# Designing a minibinder for NUDT14

The target is uridine diphosphate glucose pyrophosphatase NUDT14, isoform X3, from Mustela.

Target sequence: MPRAGSRARQPEAGVDSAPGRAAPRAGMERIEGAAVGRCAASPYLRPLTLHYRQNGTQKSWDFMKTHDSVAILMFNSSQQSLVLVKQFRPAVYAGEVERHFPGSLAAVDHDGARELPVALPGSAGVTYELCAGLVDQPGLSLEEVACAEAWEECGYRLSPSELRRVATYKTRR

Starting binder: MKKSLIRKVLIFLYKMTKDEKIKKRIEDVLEALDAGDGGIDPEEELIEILKAIHPGEDGEVAFFIPIFEED

Computed backbone of the complex, before any changes:
Amino acid sequence: MPRAGSRARQPEAGVDSAPGRAAPRAGMERIEGAAVGRCAASPYLRPLTLHYRQNGTQKSWDFMKTHDSVAILMFNSSQQSLVLVKQFRPAVYAGEVERHFPGSLAAVDHDGARELPVALPGSAGVTYELCAGLVDQPGLSLEEVACAEAWEECGYRLSPSELRRVATYKTRR
Amino acid sequence: MKKSLIRKVLIFLYKMTKDEKIKKRIEDVLEALDAGDGGIDPEEELIEILKAIHPGEDGEVAFFIPIFEED
Repeated sequence: MPRAGSRARQPEAGVDSAPGRAAPRAGMERIEGAAVGRCAASPYLRPLTLHYRQNGTQKSWDFMKTHDSVAILMFNSSQQSLVLVKQFRPAVYAGEVERHFPGSLAAVDHDGARELPVALPGSAGVTYELCAGLVDQPGLSLEEVACAEAWEECGYRLSPSELRRVATYKTRR
Repeated sequence: MKKSLIRKVLIFLYKMTKDEKIKKRIEDVLEALDAGDGGIDPEEELIEILKAIHPGEDGEVAFFIPIFEED
């Protein structure tokens, strides 16, 4: 489950300093040795089960603990374009492999990572998204998180007083 | 946000998105802006379009703009 704007806090496949490598733009293109394994424990993924009684019936439902996030809309007037973050999302990449070779992710067994059956170029996992990030640091306000993400992802230096919150909404997952 | 900025953002999103339902919704908002329809709130419409193009994360999203872009 990829987190918007969390590239700064996770290993990033966009390392552009590989020996004998192409220009920095090609840093996301080469995917090698991709393998999928079970996620046994994660500080980011917290599966839970709600047990409850509804109209006399005992029920249970598995869910993932939700993560709040921030997103920042920035428009570059000189270029007449939105400021977007190009990022490699491993989950999107794996989904594209599964789409091209159905069963790729279902083959993951109990005890180990399995190499994906096909190597797609890294572009299969590349997205362009608003500057965004998960709210996972205790003690920071939402404005402080947004400022940190704008600097870390886009190089925009903002202070919390320079931001206006224009909406708060729930995503549908 | 100024209507002129909202229009520029919508045009950019129109070119970027591949979802035909979202493209149609953007077209409808742009047409309403061109017609001067005072019955719409362009900022609310932009935000609803951005919600439809969400990143796929569960949870609550707080959406921000820089104050200077409102001027």

All structures and outcomes here are computed predictions and may not reflect real binding.

## The start of the binder's strand

The first trial examines Glu60Leu with Glu70Asp, and predicted binding is greatly diminished. The model cannot place the variant reliably. In the starting design, our first incumbent, Glu60 hydrogen-bonds through its backbone to the target's Asp68 and Ser69, while Glu70, in the binder's tail, forms a salt bridge with target Arg164. Leucine removes a like-charge pairing with Asp68, and aspartate shortens the tail's reach, but their effects cannot be separated.

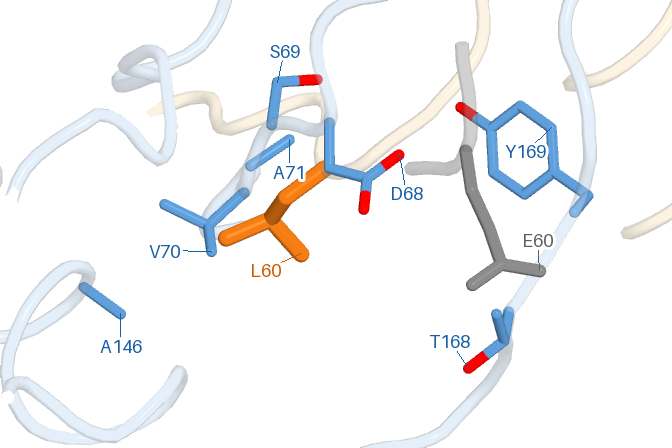
Glu60Leu laid onto the earlier pose near target Asp68, Ser69 and Thr168, with the old side chain gray, the new one orange and target residues blue. In every panel, a dashed line is a polar contact in that particular model; some don't hold up in repeat predictions, and the text doesn't count them.

Next come Ile47Tyr and Glu60Arg, and predicted affinity worsens sharply, again without a dependable pose. Arginine might seem a natural partner for the target's Asp68. However, Ile47, in the binder's third helix, rests on target Val166 and Ala167, where a tyrosine may be too bulky. Either substitution could be responsible.

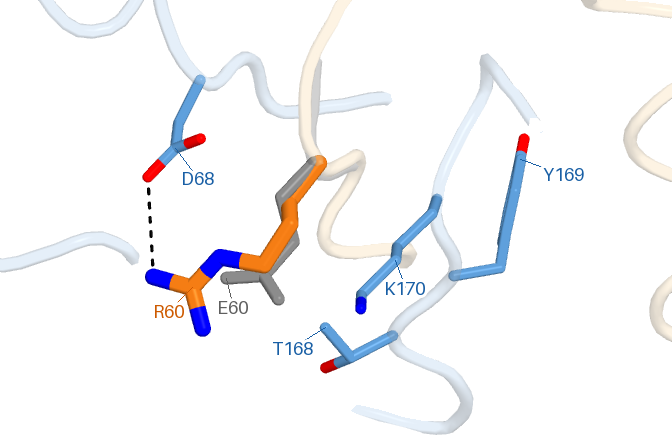
Glu60Arg beside target Asp68, Thr168 and Lys170.

## The helices and the tail

Leu13Trp with Glu43Phe is likely detrimental to binding. In the first helix, tryptophan keeps leucine's contact with target Leu82 and adds Leu84 and Leu130, but binder Val9 loses its hold on target Phe75 and Leu82. Phe43 trades a salt bridge with target Arg164 for packing on Val166. The larger rings may displace existing packing.

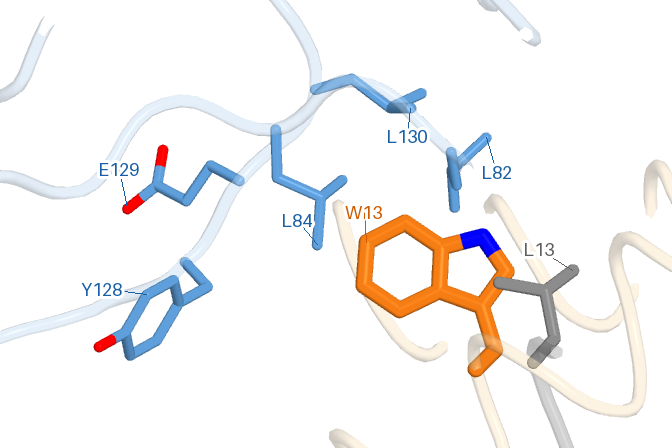
Leu13Trp among target Leu82, Leu84 and Leu130.

Here Val9Ile and Glu69Leu are examined, and predicted binding is enhanced. Ile9 covers the same target residues, Phe75 and Leu82, with one more carbon. In the tail, Leu69 gives up glutamate's contact with target Met74 and its hydrogen bond to the Phe75 backbone, packing against Phe75 instead. Both plausibly suit this greasy patch. Binder His54 also gains contacts with target Ala71, Leu130 and Tyr169. This variant becomes the incumbent.

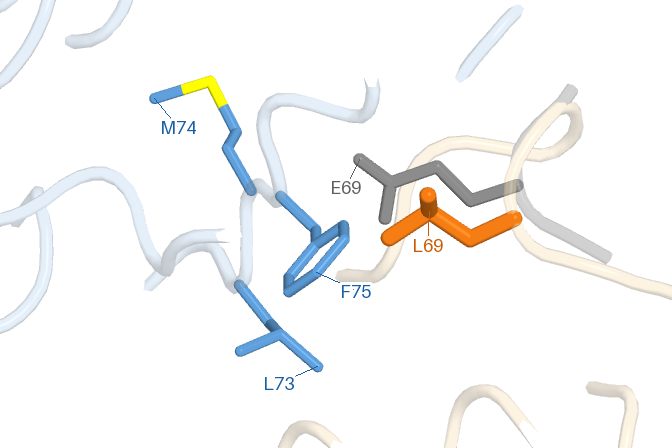
Glu69Leu beside target Leu73, Met74 and Phe75.

## Along the strand

With Glu60Pro and Glu70Asp, predicted affinity drops steeply, and no trustworthy pose emerges. Proline lacks the amide hydrogen used in strand pairing, so it could disturb the binder's backbone bonds near target Ser69. The shorter Asp70 might also weaken the bridge to target Arg164.

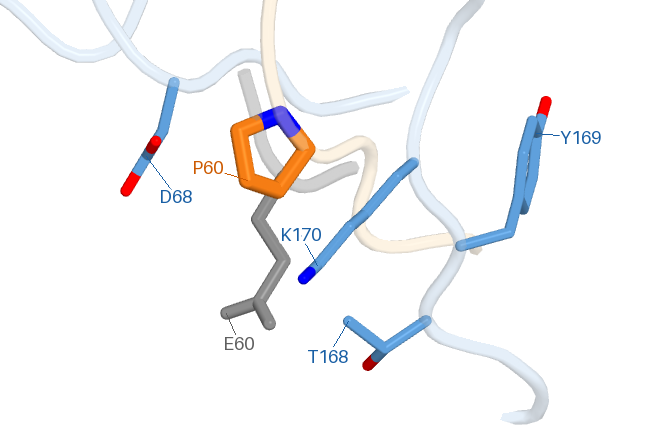
Glu60Pro near target Asp68, Thr168 and Lys170.

Leu13Asn with Phe64Gly is likely very harmful to binding, and leaves the binder's placement uncertain. Phe64 ordinarily nestles among the target's Val70, Leu142, Glu143, Ala146, Leu163 and Arg165. Glycine removes that ring and loosens the strand, while asparagine puts a polar group where Leu13 met target Leu82. Lost hydrophobic packing is a reasonable explanation at either site.

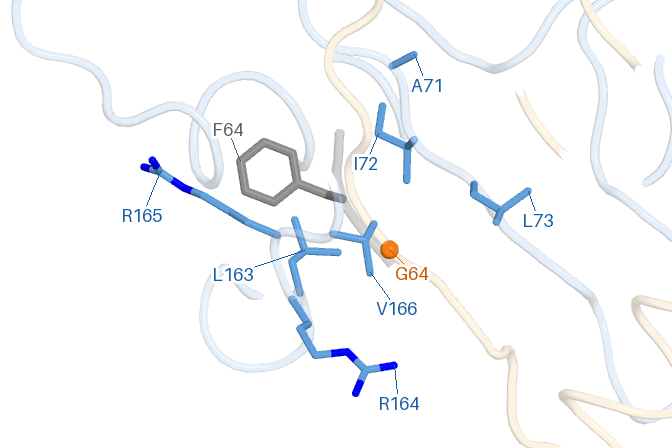
Phe64Gly between target Ala71 to Leu73 and Leu163 to Val166.

## The loop leading into the strand

This trial examines Glu57Asp with Gly59Asp, and predicted binding is essentially unaffected. Where glycine only grazed the target, Asp59 forms a salt bridge with Lys65 and hydrogen bonds with Thr66, His67 and Thr171. Yet it sits near the target's negative Asp68, and binder His54 loses its packing. Asp57 bonds to target Thr66 instead of Thr171. Gains and losses may cancel, and the incumbent stays.

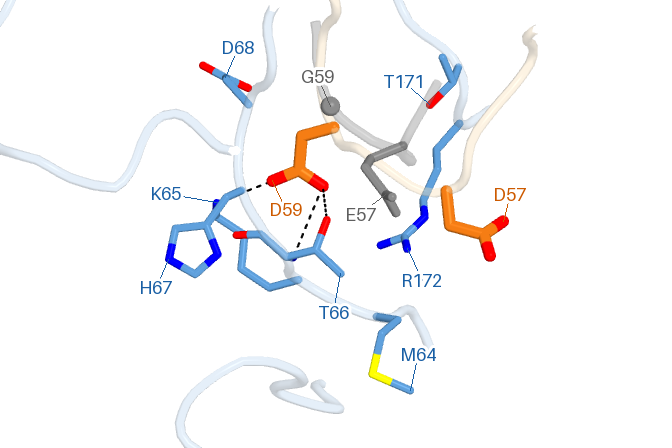
Gly59Asp and Glu57Asp near target Lys65, Thr66, His67, Asp68 and Thr171.

For Pro55Met with Ile65Met, predicted affinity worsens. Met55 finds no consistent partner, and Met65, on the strand, repeats isoleucine's packing on target Leu73 and Val166. Binder His54 loses its contacts with target Ala71, Leu130 and Tyr169, perhaps because the rigid proline helped position it.

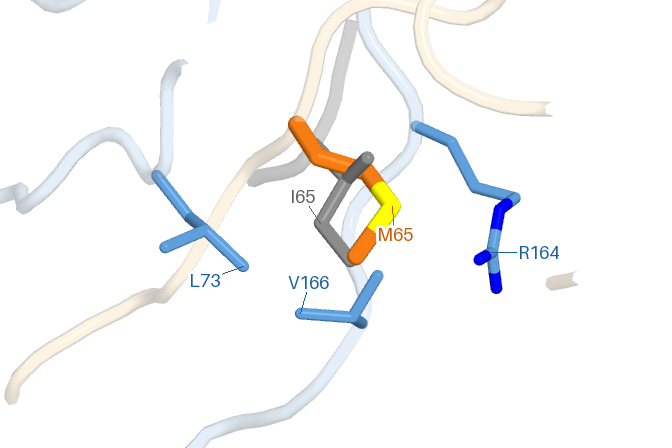
Ile65Met beside target Leu73, Arg164 and Val166.

Asp58Lys with Glu60Pro is likely to damage binding badly, and the model settles on no convincing arrangement. Lysine reverses the charge at a position touching target Thr66 and Arg173, while proline again threatens strand pairing. Leucine, arginine and proline at binder position 60 have all accompanied large predicted losses, though always with a second substitution.

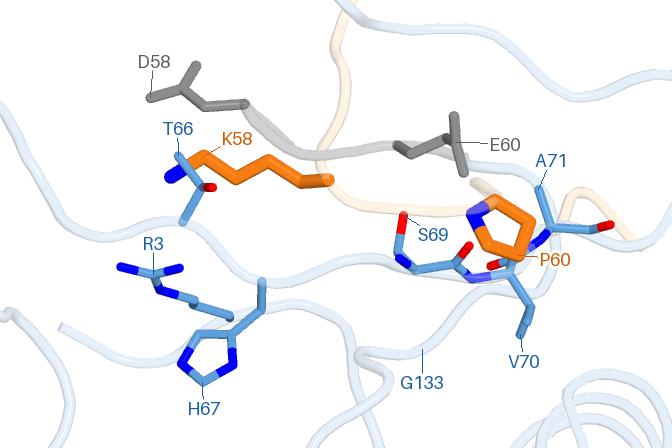
Glu60Pro and Asp58Lys laid onto the earlier pose, near target Thr66, His67 and Ser69.

Here Glu57Tyr and Phe63Leu are examined, and predicted binding is strengthened. Tyr57 drops glutamate's contacts with target Leu134 and Thr171 and gains no lasting replacement. On the strand, Leu63 keeps the backbone bonds and the packing on target Ala71, Val166 and Ala167, but releases Ile72, Leu73 and Leu130. Binder Leu50 now reaches target Leu130, and binder Phe64 reaches Ile72, so the smaller side chain may let its neighbors settle in. Both substitutions enter the incumbent.

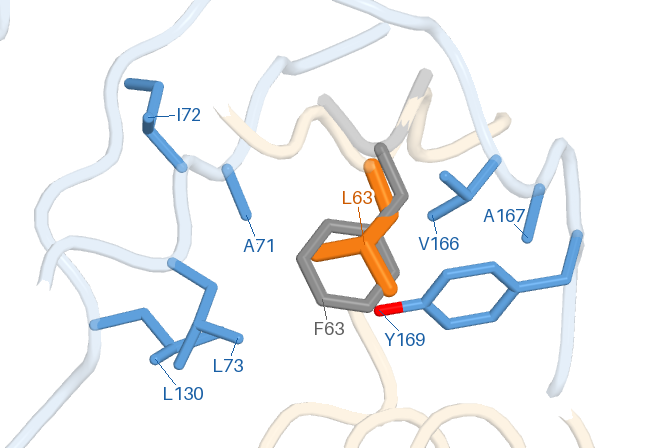
Phe63Leu among target Ala71, Leu130, Val166 and Ala167.

With Lys8Ala and Gly56Tyr, predicted affinity declines. Tyr56 reaches target Arg89, Val92, Thr127 and Glu129, whereas glycine merely brushed Thr171. In the first helix, Ala8 still touches target Phe75 but cannot make lysine's hydrogen bond to Gln80. Binder Met16, Leu50 and His54 also lose some packing, which may outweigh the new ring's contribution.

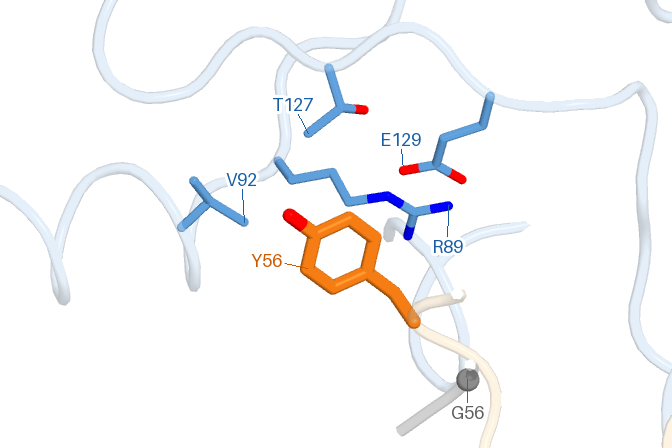
Gly56Tyr beside target Arg89, Val92, Thr127 and Glu129, with the old binder laid onto the new pose.

## The strand and its flanking loops

Pro55Leu with Val61Met is likely strongly detrimental to binding. Leu55 hardly meets the target. Met61 keeps valine's contacts with target Tyr169 and spreads onto Ser69, Val70 and Ala71. Meanwhile, binder His54 loses its bond to target Tyr169, and binder Leu63 its packing on Ala167. Crowding in the strand or a looser loop could be the cause.

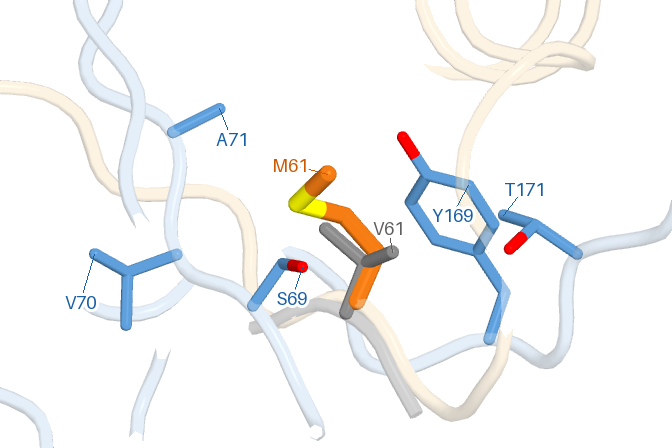
Val61Met among target Ser69, Val70, Ala71 and Tyr169.

The next trial examines Asp58Glu with Val61Leu, and predicted binding is diminished. Glu58 leaves target Thr66 for a salt bridge with Arg173, and Leu61 adds target Ala71 to its Tyr169 contact. As with methionine at 61, binder Leu50 and Leu63 lose contact with target Leu130 and Ala167, respectively. This suggests that compact, strand-favoring valine fits better.

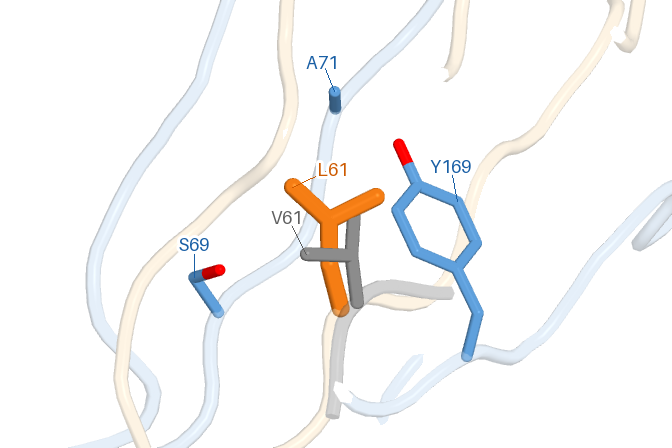
Val61Leu beside target Ser69, Ala71 and Tyr169.

For His54Phe with Gly56Tyr, predicted affinity improves. Phe54 keeps histidine's contact with target Leu130 and trades Ala71 and Tyr169 for Leu84, Tyr128 and Glu129, a largely nonpolar surface that plausibly suits it. Tyr56 lies against target Arg89, Thr127 and Glu129, and binder Tyr57 now hydrogen-bonds to the Leu130 backbone. Since Gly56Tyr fared worse alongside Lys8Ala, its value may depend on its partner. The pair is carried into the incumbent.

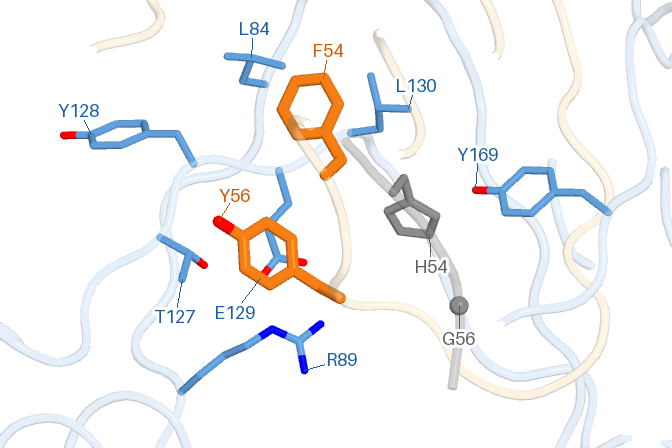
His54Phe and Gly56Tyr against target Leu84, Arg89 and Thr127 to Leu130.

Ala62Pro with Ile67Lys is likely unfavorable for binding. Pro62 gains packing on target Val70 and Leu142, but both it and binder Glu60 lose their backbone bonds to target Ser69. Lys67 keeps isoleucine's contacts and adds a hydrogen bond to the target's Ser161 backbone. Frayed strand pairing seems the likelier cause.

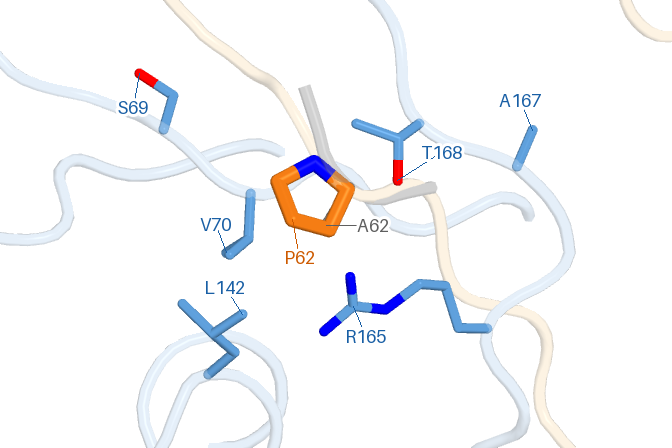
Ala62Pro near target Ser69, Val70, Leu142 and Arg165.

## What this target wants

The best design carries Val9Ile, His54Phe, Gly56Tyr, Glu57Tyr, Phe63Leu and Glu69Leu. It is predicted to bind far better than the starting design, with a confidently modelled interface.

Final binder: MKKSLIRKILIFLYKMTKDEKIKKRIEDVLEALDAGDGGIDPEEELIEILKAIFPYYDGEVALFIPIFLED

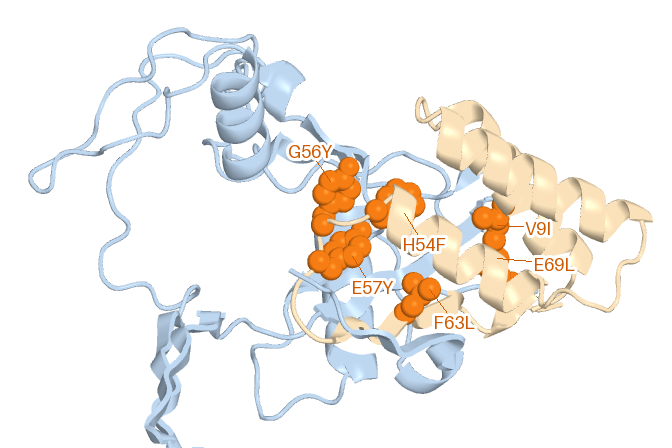
The final complex, with the target pale blue, the binder pale orange and side chains that differ from the start as orange spheres.

The predictions favor an unbroken binder strand, around positions 60 to 65, paired with the target's Ser69 to Leu73 on one side and Arg164 to Tyr169 on the other. The best design keeps glutamate at 60, compact residues at 61 and 62, leucine at 63 and a well-enclosed phenylalanine at 64.

Around that strand, they favor aliphatic side chains at binder positions 9, 13 and 69 for the target's Phe75 and Leu82 patch, and aromatics at 54, 56 and 57 near target Thr127 to Leu130. Glutamate at binder position 70 preserves the bridge to target Arg164.

They disfavor proline within the strand, longer side chains at 61, replacing Pro55, and stripping the hydrophobic side chains from 13 and 64. Because every trial pairs two substitutions, these preferences for individual positions remain inferences.